A nanobody against a Luteibacter tRNA-ribosyltransferase

A surface that mixes aromatic rings, aliphatic side chains and carboxylates poses a chemical problem: a binder must cover the nonpolar groups while providing partners for the polar ones it takes away from water. Such a site, built from helix, strand and loop, occurs on the queuine/archaeosine tRNA-ribosyltransferase of Luteibacter. All structures and outcomes here are computed, with a prediction of the interface standing in for an assay.

The target, possibly a single domain of the protein, is: MKYCDGQVSQLGDIVSLGGKLGTVVSDIDGGQYGISPEYSAEQWAYLGAGVMIEFESYGLIHYIEPEHDLVLVHRAESK

The starting nanobody is: DVQLQASGGGSVQAGGSLRLSCVASQNILSMTDIGWYRQVPGSQRERVALIVKDSLIYAGSVEGRFTISRDNAKNSIYLQMNNLKPEDSAVYYCRALKRRLYWGQGTQVTVSS

Here is the predicted structure of the unmutated complex.
Amino acid sequence: MKYCDGQVSQLGDIVSLGGKLGTVVSDIDGGQYGISPEYSAEQWAYLGAGVMIEFESYGLIHYIEPEHDLVLVHRAESK
Amino acid sequence: DVQLQASGGGSVQAGGSLRLSCVASQNILSMTDIGWYRQVPGSQRERVALIVKDSLIYAGSVEGRFTISRDNAKNSIYLQMNNLKPEDSAVYYCRALKRRLYWGQGTQVTVSS
């Protein structure tokens, strides 16, 4: 998925939607999945596209296209 | 929000058949996917059958025995379960994905040997 600013979403991205924080926990586009079973490829790879973002307030949301106010707040550096 | 109402569970002998139904409060064509999951106590819910757009996905353990179908006019999906085995005993849940996840109430299926 691309954010509205053109950056490509990555596993572990911290994002904001309407001021509420979320984390990209499954990157289906990139084939990268969080460690926990609920974020795994077994759970989500069948969707074929997008990301799963877990919000503290909203729970898991599937995005193929970003919402207008979904913004990248912080990205962990690659090793 | 999407509301899902599952029904049709019950007790049968091995080799028997059951048909599950799930009615959605919204047009099922607007969903990313809709289908059936099952859970035995102490385990995660496992995918049984899904409709993903125009494609169908079955768990390997049920392929050839279970058939998922939909009736768009009734906003309903069905799970025809044939040649039931004791290992199919579980609580069956209807689930839809429309950005968020929505779950129906479970319906118990019990298959006795």
């Amino acid at each position: 998925m691309k954010y509205c600013d053109g950056q490509v979403s990555q596993l572990g991205d911290i994002v904001s939607l309407g001021g509420k924080l979320g984390t990209v926990v499954s990157d289906i586009d990139g084939g990268q999945y969080g460690i926990s079973p609920e974020y795994s490829a077994e759970q989500w790879a069948y969707l074929g596209a997008g990301v799963m973002i877990e919000f503290e307030s909203y729970g898991l949301i599937h995005y193929i296209e970003p919402e207008h106010d979904l913004v990248l707040v912080h990205r962990a550096e690659s090793k | 929000d999407v509301q899902l109402q599952a029904s049709g569970g019950g007790s049968v002998q091995a080799g028997g058949s059951l048909r599950l139904s799930c009615v959605a409060s919204q047009n099922i064509l607007s969903m990313t996917d809709i289908g059936w999951y099952r859970q035995v106590p102490g385990s995660q819910r496992e995918r049984v059958a899904l409709i993903v757009k125009d494609s169908l996905i079955y768990a390997g353990s049920v392929e050839g025995r279970f058939t998922i179908s939909r009736d768009n006019a009734k906003n309903s999906i069905y799970l025809q379960m044939n040649n039931l085995k004791p290992e199919d005993s579980a609580v069956y849940y209807c689930r839809a994905l429309k950005r968020r996840l929505y779950w129906g109430q479970g319906t118990q299926v019990t298959v006795s040997s």

Residues are numbered sequentially along each chain, without an antibody numbering scheme. In the starting model, binder residues D33 of CDR1, L50, V52 and I57 of CDR2, and R95 of CDR3 gather around the target's helical Y46. Binder framework residue R47 hydrogen bonds to the backbone of target E42, and CDR3 extends along the strand containing target I61, H62 and Y63. Each mutant is made from, and compared with, the best design so far, called the incumbent.

R95Q pushes predicted binding downward. In the incumbent, this CDR3 arginine hydrogen bonds to target Y46, whereas the glutamine makes no steady contact with the target. Glutamine can donate hydrogen bonds, but it is shorter and probably falls short of the tyrosine. A new main-chain hydrogen bond between binder L101 and target L60 does not make up the difference, and R95 stays.

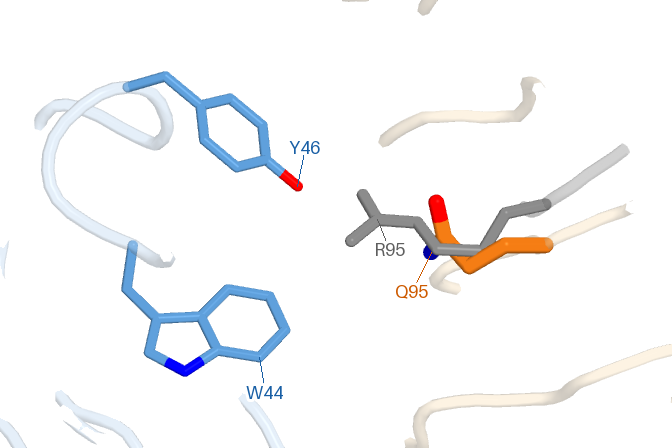
R95Q near target W44 and Y46, with the old side chain in gray, the new one in orange and target residues in blue. In every panel, a dashed line is a polar contact in that particular model; the text follows the consensus of the predictions, so the two can differ.

With L101M in place, computed binding is stronger than for the incumbent. The CDR3 leucine rests against target W44, and methionine keeps that contact while also reaching target L60. Elsewhere, binder R47 comes to lie against target Y46. A longer, unbranched side chain plausibly adapts better to the nonpolar surface shared by the tryptophan and the leucine. This mutant becomes the incumbent.

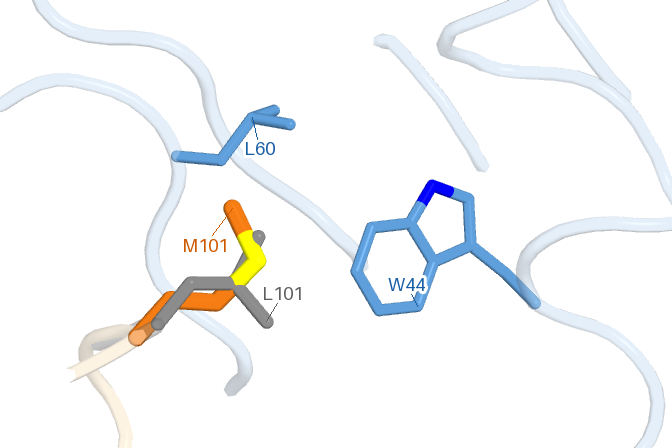
L101M with target W44 and L60.

The model indicates that R99V greatly weakens the interface. In the incumbent, this CDR3 arginine lies against target Y63 and E67, forms a salt bridge with E67 and hydrogen bonds to the backbone of E65, while its own main chain pairs with that of target H62. The mutant cannot be placed on the target with confidence. Valine could in principle keep the main-chain pairing, so the likelier loss is the reach and positive charge that suit this acidic loop. R99 is retained.

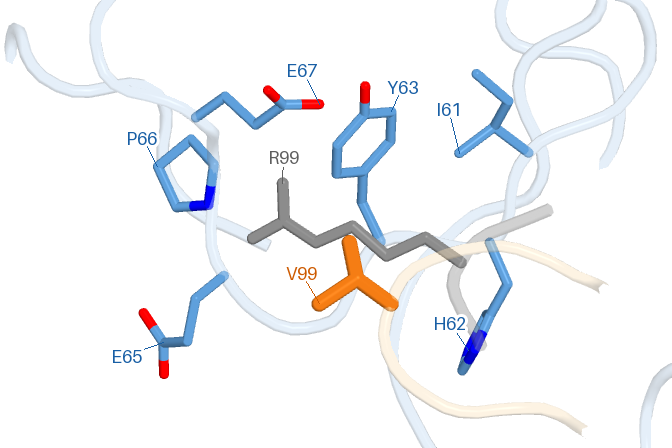
R99V with target I61, H62, Y63, E65, P66 and E67.

For L97T, predicted affinity is much worse. The CDR3 leucine touches both target L47 in the helix and target H62 in the strand, and with threonine the model settles on no reliable arrangement of the two proteins. Threonine is shorter, polar and branched at the beta carbon, any of which might spoil a nonpolar contact spanning these two elements. The incumbent stands.

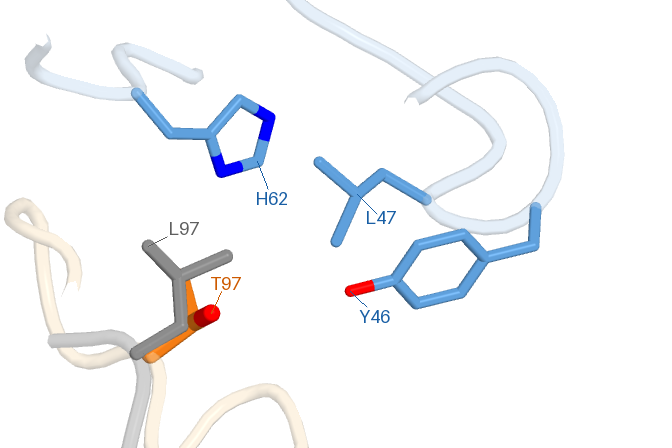
L97T with target Y46, L47 and H62.

Between K53M+I57L and the incumbent, the predicted advantage goes to the mutant. Both substitutions lie in CDR2. Position 53 has no steady target contact as either lysine or methionine, and position 57 rests on target Y46 as either isoleucine or leucine. The contacts therefore do not explain the gain. Leucine may fit the ring better, or removing the lysine may act indirectly, but neither substitution can be credited alone. Both are carried forward in the new incumbent.

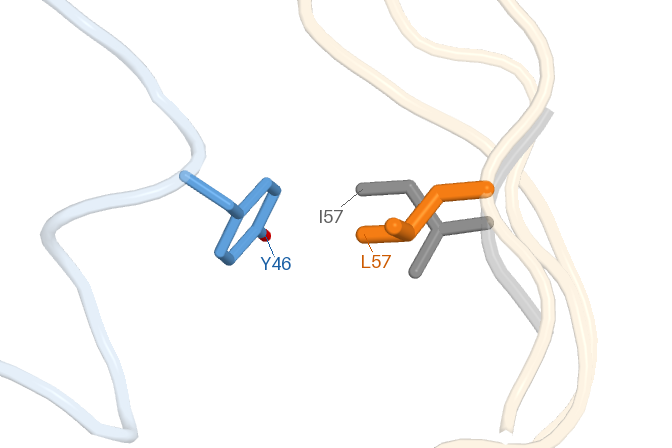
I57L with target Y46.

R100I is expected to leave the binder far less sticky toward the target. The CDR3 arginine lies against target Y58 and I61, and the isoleucine mutant has no dependable bound structure. Packing contacts might seem to invite a hydrophobic replacement, but arginine offers a long methylene chain and a flat guanidinium group, which can lie well against an aromatic ring. A short, branched side chain probably cannot cover the same ground, and R100 is kept.

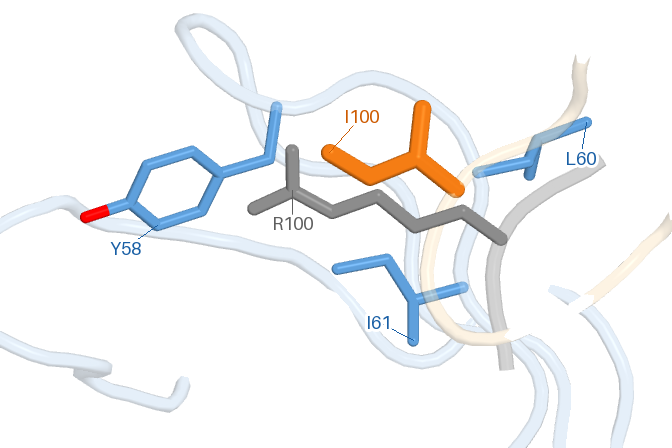
R100I with target Y58, L60 and I61.

L97V drives computed binding sharply downward. Where leucine spans target L47 and H62, valine leaves the position of the whole binder uncertain. Valine resembles threonine in shape but lacks the hydroxyl, so polarity alone is unlikely to explain the earlier result. Insufficient length or branching close to the backbone would account for both, and the leucine remains.

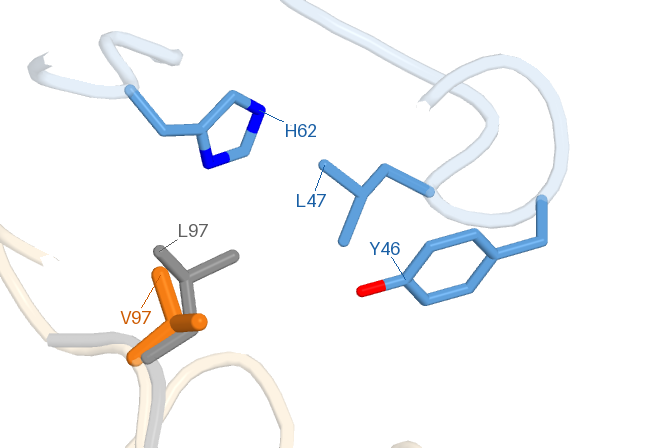
L97V laid onto the earlier design's pose, with target Y46, L47 and H62.

With R95S+R100P in place, predicted binding is far weaker than for the incumbent. The substitutions remove the CDR3 arginine that hydrogen bonds to target Y46 and the one that covers target Y58 and I61, and no convincing complex emerges. Serine is much shorter than arginine, while proline restricts the backbone and removes its amide hydrogen. Either could be responsible, and neither is adopted.

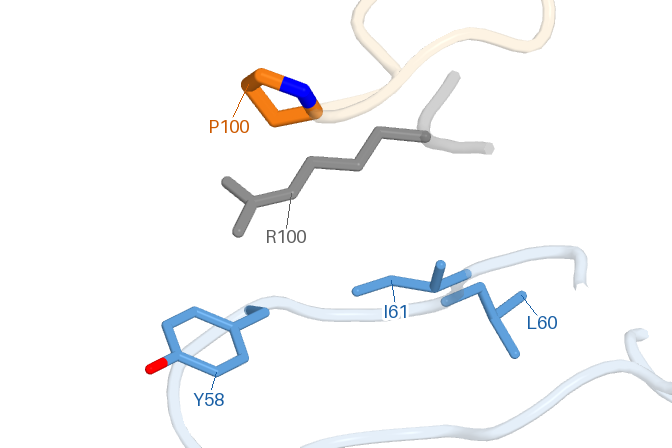
R100P laid onto the earlier design's pose, with target Y58, L60 and I61.

According to the model, L50F severely weakens the interface. This CDR2 leucine is one of the side chains surrounding target Y46, and with phenylalanine the binder is no longer confidently docked. Aromatic rings often pair well, but they need room to adopt a suitable geometry. The larger, rigid side chain may crowd the tyrosine or the neighboring binder residues. The incumbent is unchanged.

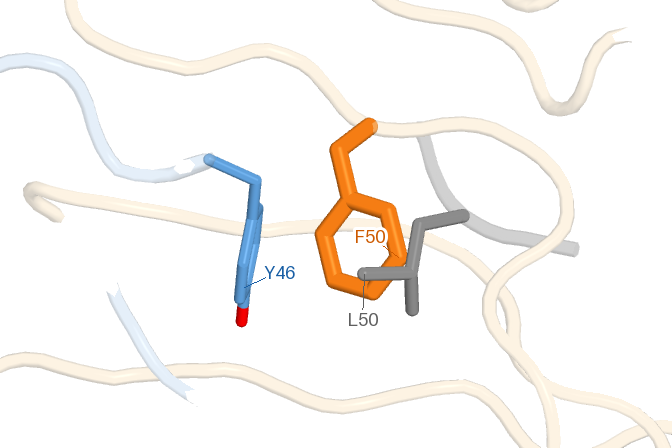
L50F with target Y46.

Predicted affinity falls steeply for R99Y+R100V. The incumbent uses these adjacent arginines to engage the target from Y58 and I61 through to E67, and without them the model offers no trustworthy placement. Tyrosine cannot form the salt bridge with E67, and valine has the beta branching of the isoleucine already tried at position 100. Their separate effects are unknown, and both arginines stay.

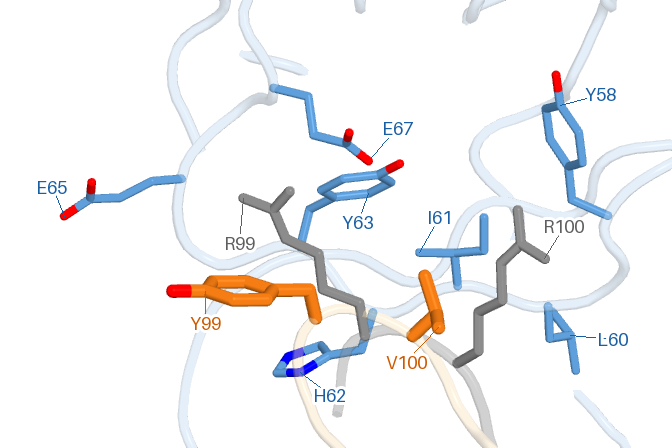
R99Y+R100V with target Y58, L60, I61, H62, Y63, E65 and E67.

Comparing L57Y with the incumbent, the predicted advantage lies with the incumbent. The CDR2 leucine sits against target Y46, but the tyrosine that replaces it has no persistent contact with the target. Its ring presumably does not fit where the leucine lies, so a larger side chain ends up covering less of the target. L57 is retained.

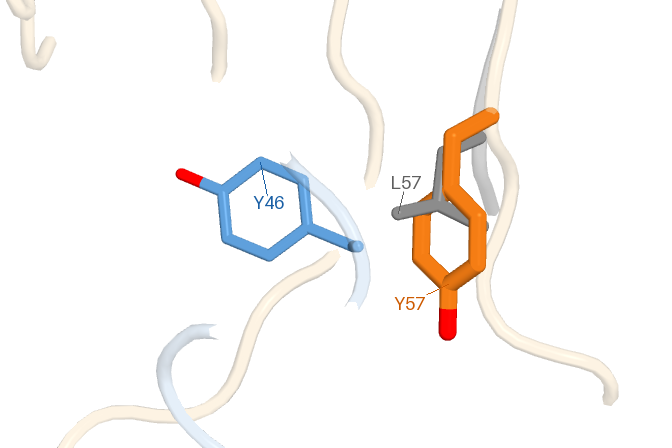
L57Y with target Y46.

L57I+R100T renders the modelled binder much less sticky toward the target. The binder's L57 normally touches target Y46, and its R100 touches target Y58 and I61, but this mutant's binding geometry is unresolved. Isoleucine at position 57 is compatible with the starting complex, which casts suspicion on the short threonine at position 100. That remains an inference because the two change together. Neither is carried forward.

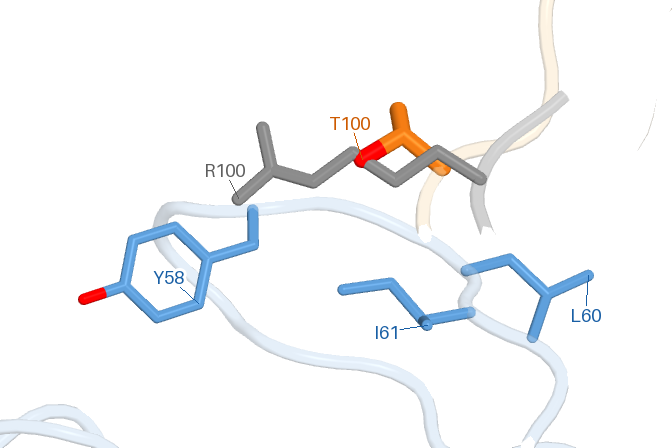
R100T with target Y58, L60 and I61.

L57F+R99Y sends predicted binding far downward. It replaces the leucine beside target Y46 and the arginine paired with target E67, and the resulting complex is too uncertain to read contacts from. An aromatic ring at position 57 and a loss of charge at position 99 each resemble an earlier unfavorable single substitution, so both may contribute. The incumbent stands.

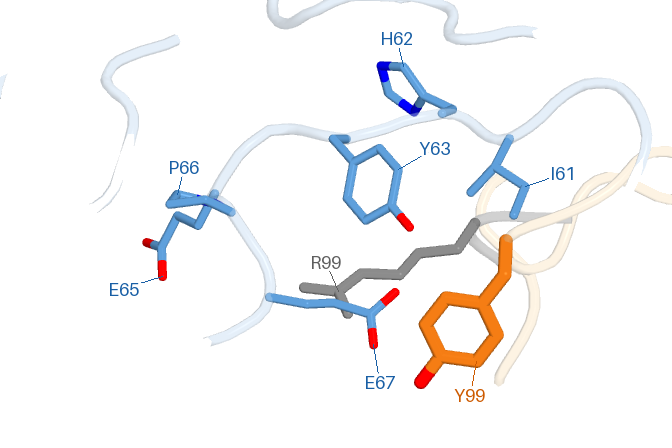
R99Y with target I61, H62, Y63, E65, P66 and E67.

With L50V in place, binding is predicted to be stronger than for the incumbent. Leucine presses against target Y46, whereas valine only grazes it, so added contact at this position does not explain the gain. Taken with L50F, the result suggests that space here is tight and that a smaller side chain lets the tyrosine settle among its other partners. This mutant becomes the incumbent.

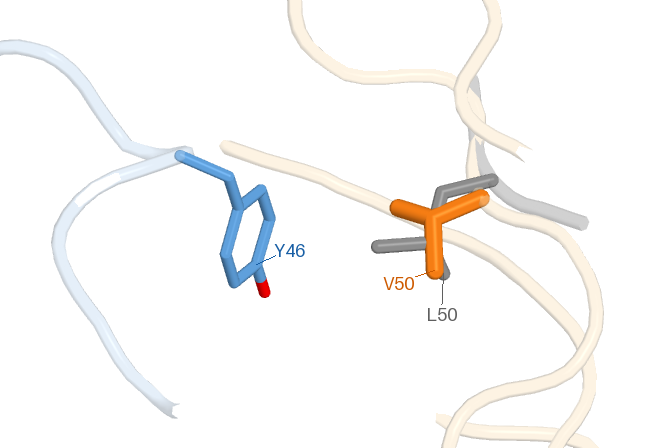
L50V with target Y46.

The model has L97I greatly weakening the interface. Leucine's contacts with target L47 and H62 give way to a complex that cannot be confidently assembled. Isoleucine has the same composition as leucine and similar hydrophobicity, which points to shape as the cause. Threonine, valine and isoleucine all branch at the beta carbon, while leucine branches one carbon farther out, and this difference may govern either the packing or the conformation of CDR3. L97 stays.

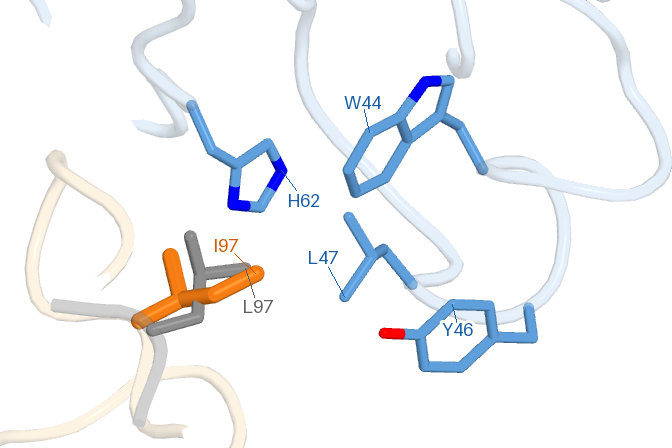
L97I with target W44, Y46, L47 and H62.

For R95E, expected affinity is worse. Like glutamine, glutamate loses the hydrogen bond to target Y46 and finds no lasting replacement. Binder V50 now packs against Y46, but binder R47 and R99 lose their hydrogen bonds to the backbone of target E42 and E65, respectively, and binder R100 loses contact with target Y58. These scattered changes suggest a shift in how the binder sits. Negative charge may be unwelcome near an acidic target, although the glutamine result shows that charge reversal is not required for a decline. R95 is kept.

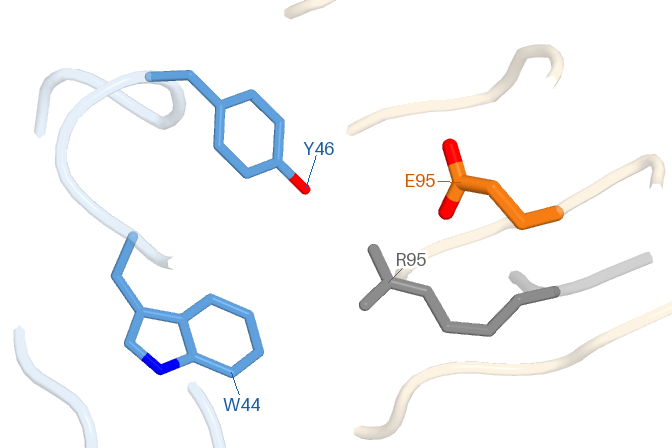
R95E with target W44 and Y46.

Between V50G+L97F and the incumbent, the prediction favors the incumbent by a wide margin. Glycine removes the valine's light touch on target Y46, phenylalanine replaces the leucine against target L47 and H62, and no credible bound arrangement results. Glycine could leave a cavity or loosen the backbone, and phenylalanine could be too bulky. The pair does not reveal whether position 50 tolerates further shrinking, and neither substitution is kept.

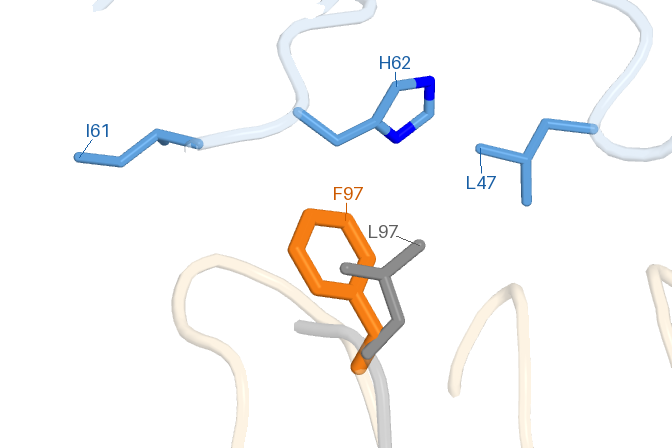
L97F laid onto the earlier design's pose, with target L47, I61 and H62.

The best design overall carries L50V+K53M+I57L+L101M. Its interface is modelled with confidence, and its predicted binding is far better than that of the starting nanobody.

Its sequence is: DVQLQASGGGSVQAGGSLRLSCVASQNILSMTDIGWYRQVPGSQRERVAVIVMDSLLYAGSVEGRFTISRDNAKNSIYLQMNNLKPEDSAVYYCRALKRRMYWGQGTQVTVSS

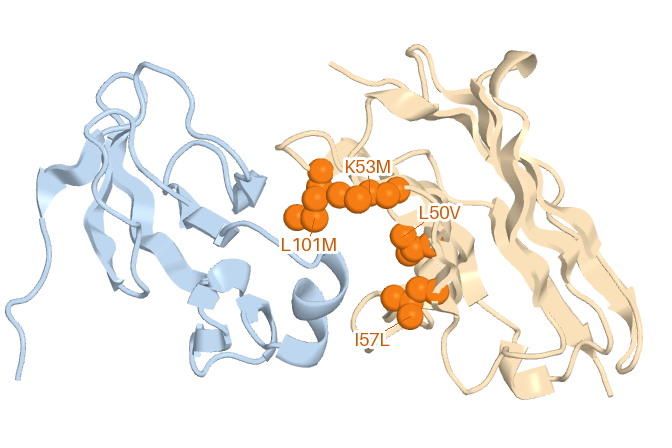
The whole final complex, with the target in pale blue, the binder in pale orange and the side chains that differ from the start as orange spheres.

The predictions favor a binder that surrounds target Y46 without crowding it. Binder D33 and R95 supply hydrogen bonds to the tyrosine, V52 and L57 supply aliphatic packing, and R47 lies against it while bonding to the backbone of target E42 and Q43. Of these, D33, R47 and V52 are never varied, so their importance is inferred from contacts alone. Position 50 does best with the small valine, and the benefit of L57 is established only together with M53.

Along the rest of CDR3, the predictions favor leucine at 97 against target L47 and H62, arginine at 99 for the strand and the acidic loop at E65 and E67, arginine at 100 over target Y58 and I61, and flexible methionine at 101 across target W44 and L60. They argue against aromatic rings at binder positions 50 and 57, beta-branched residues at 97, and shorter replacements for the arginines at 95, 99 and 100.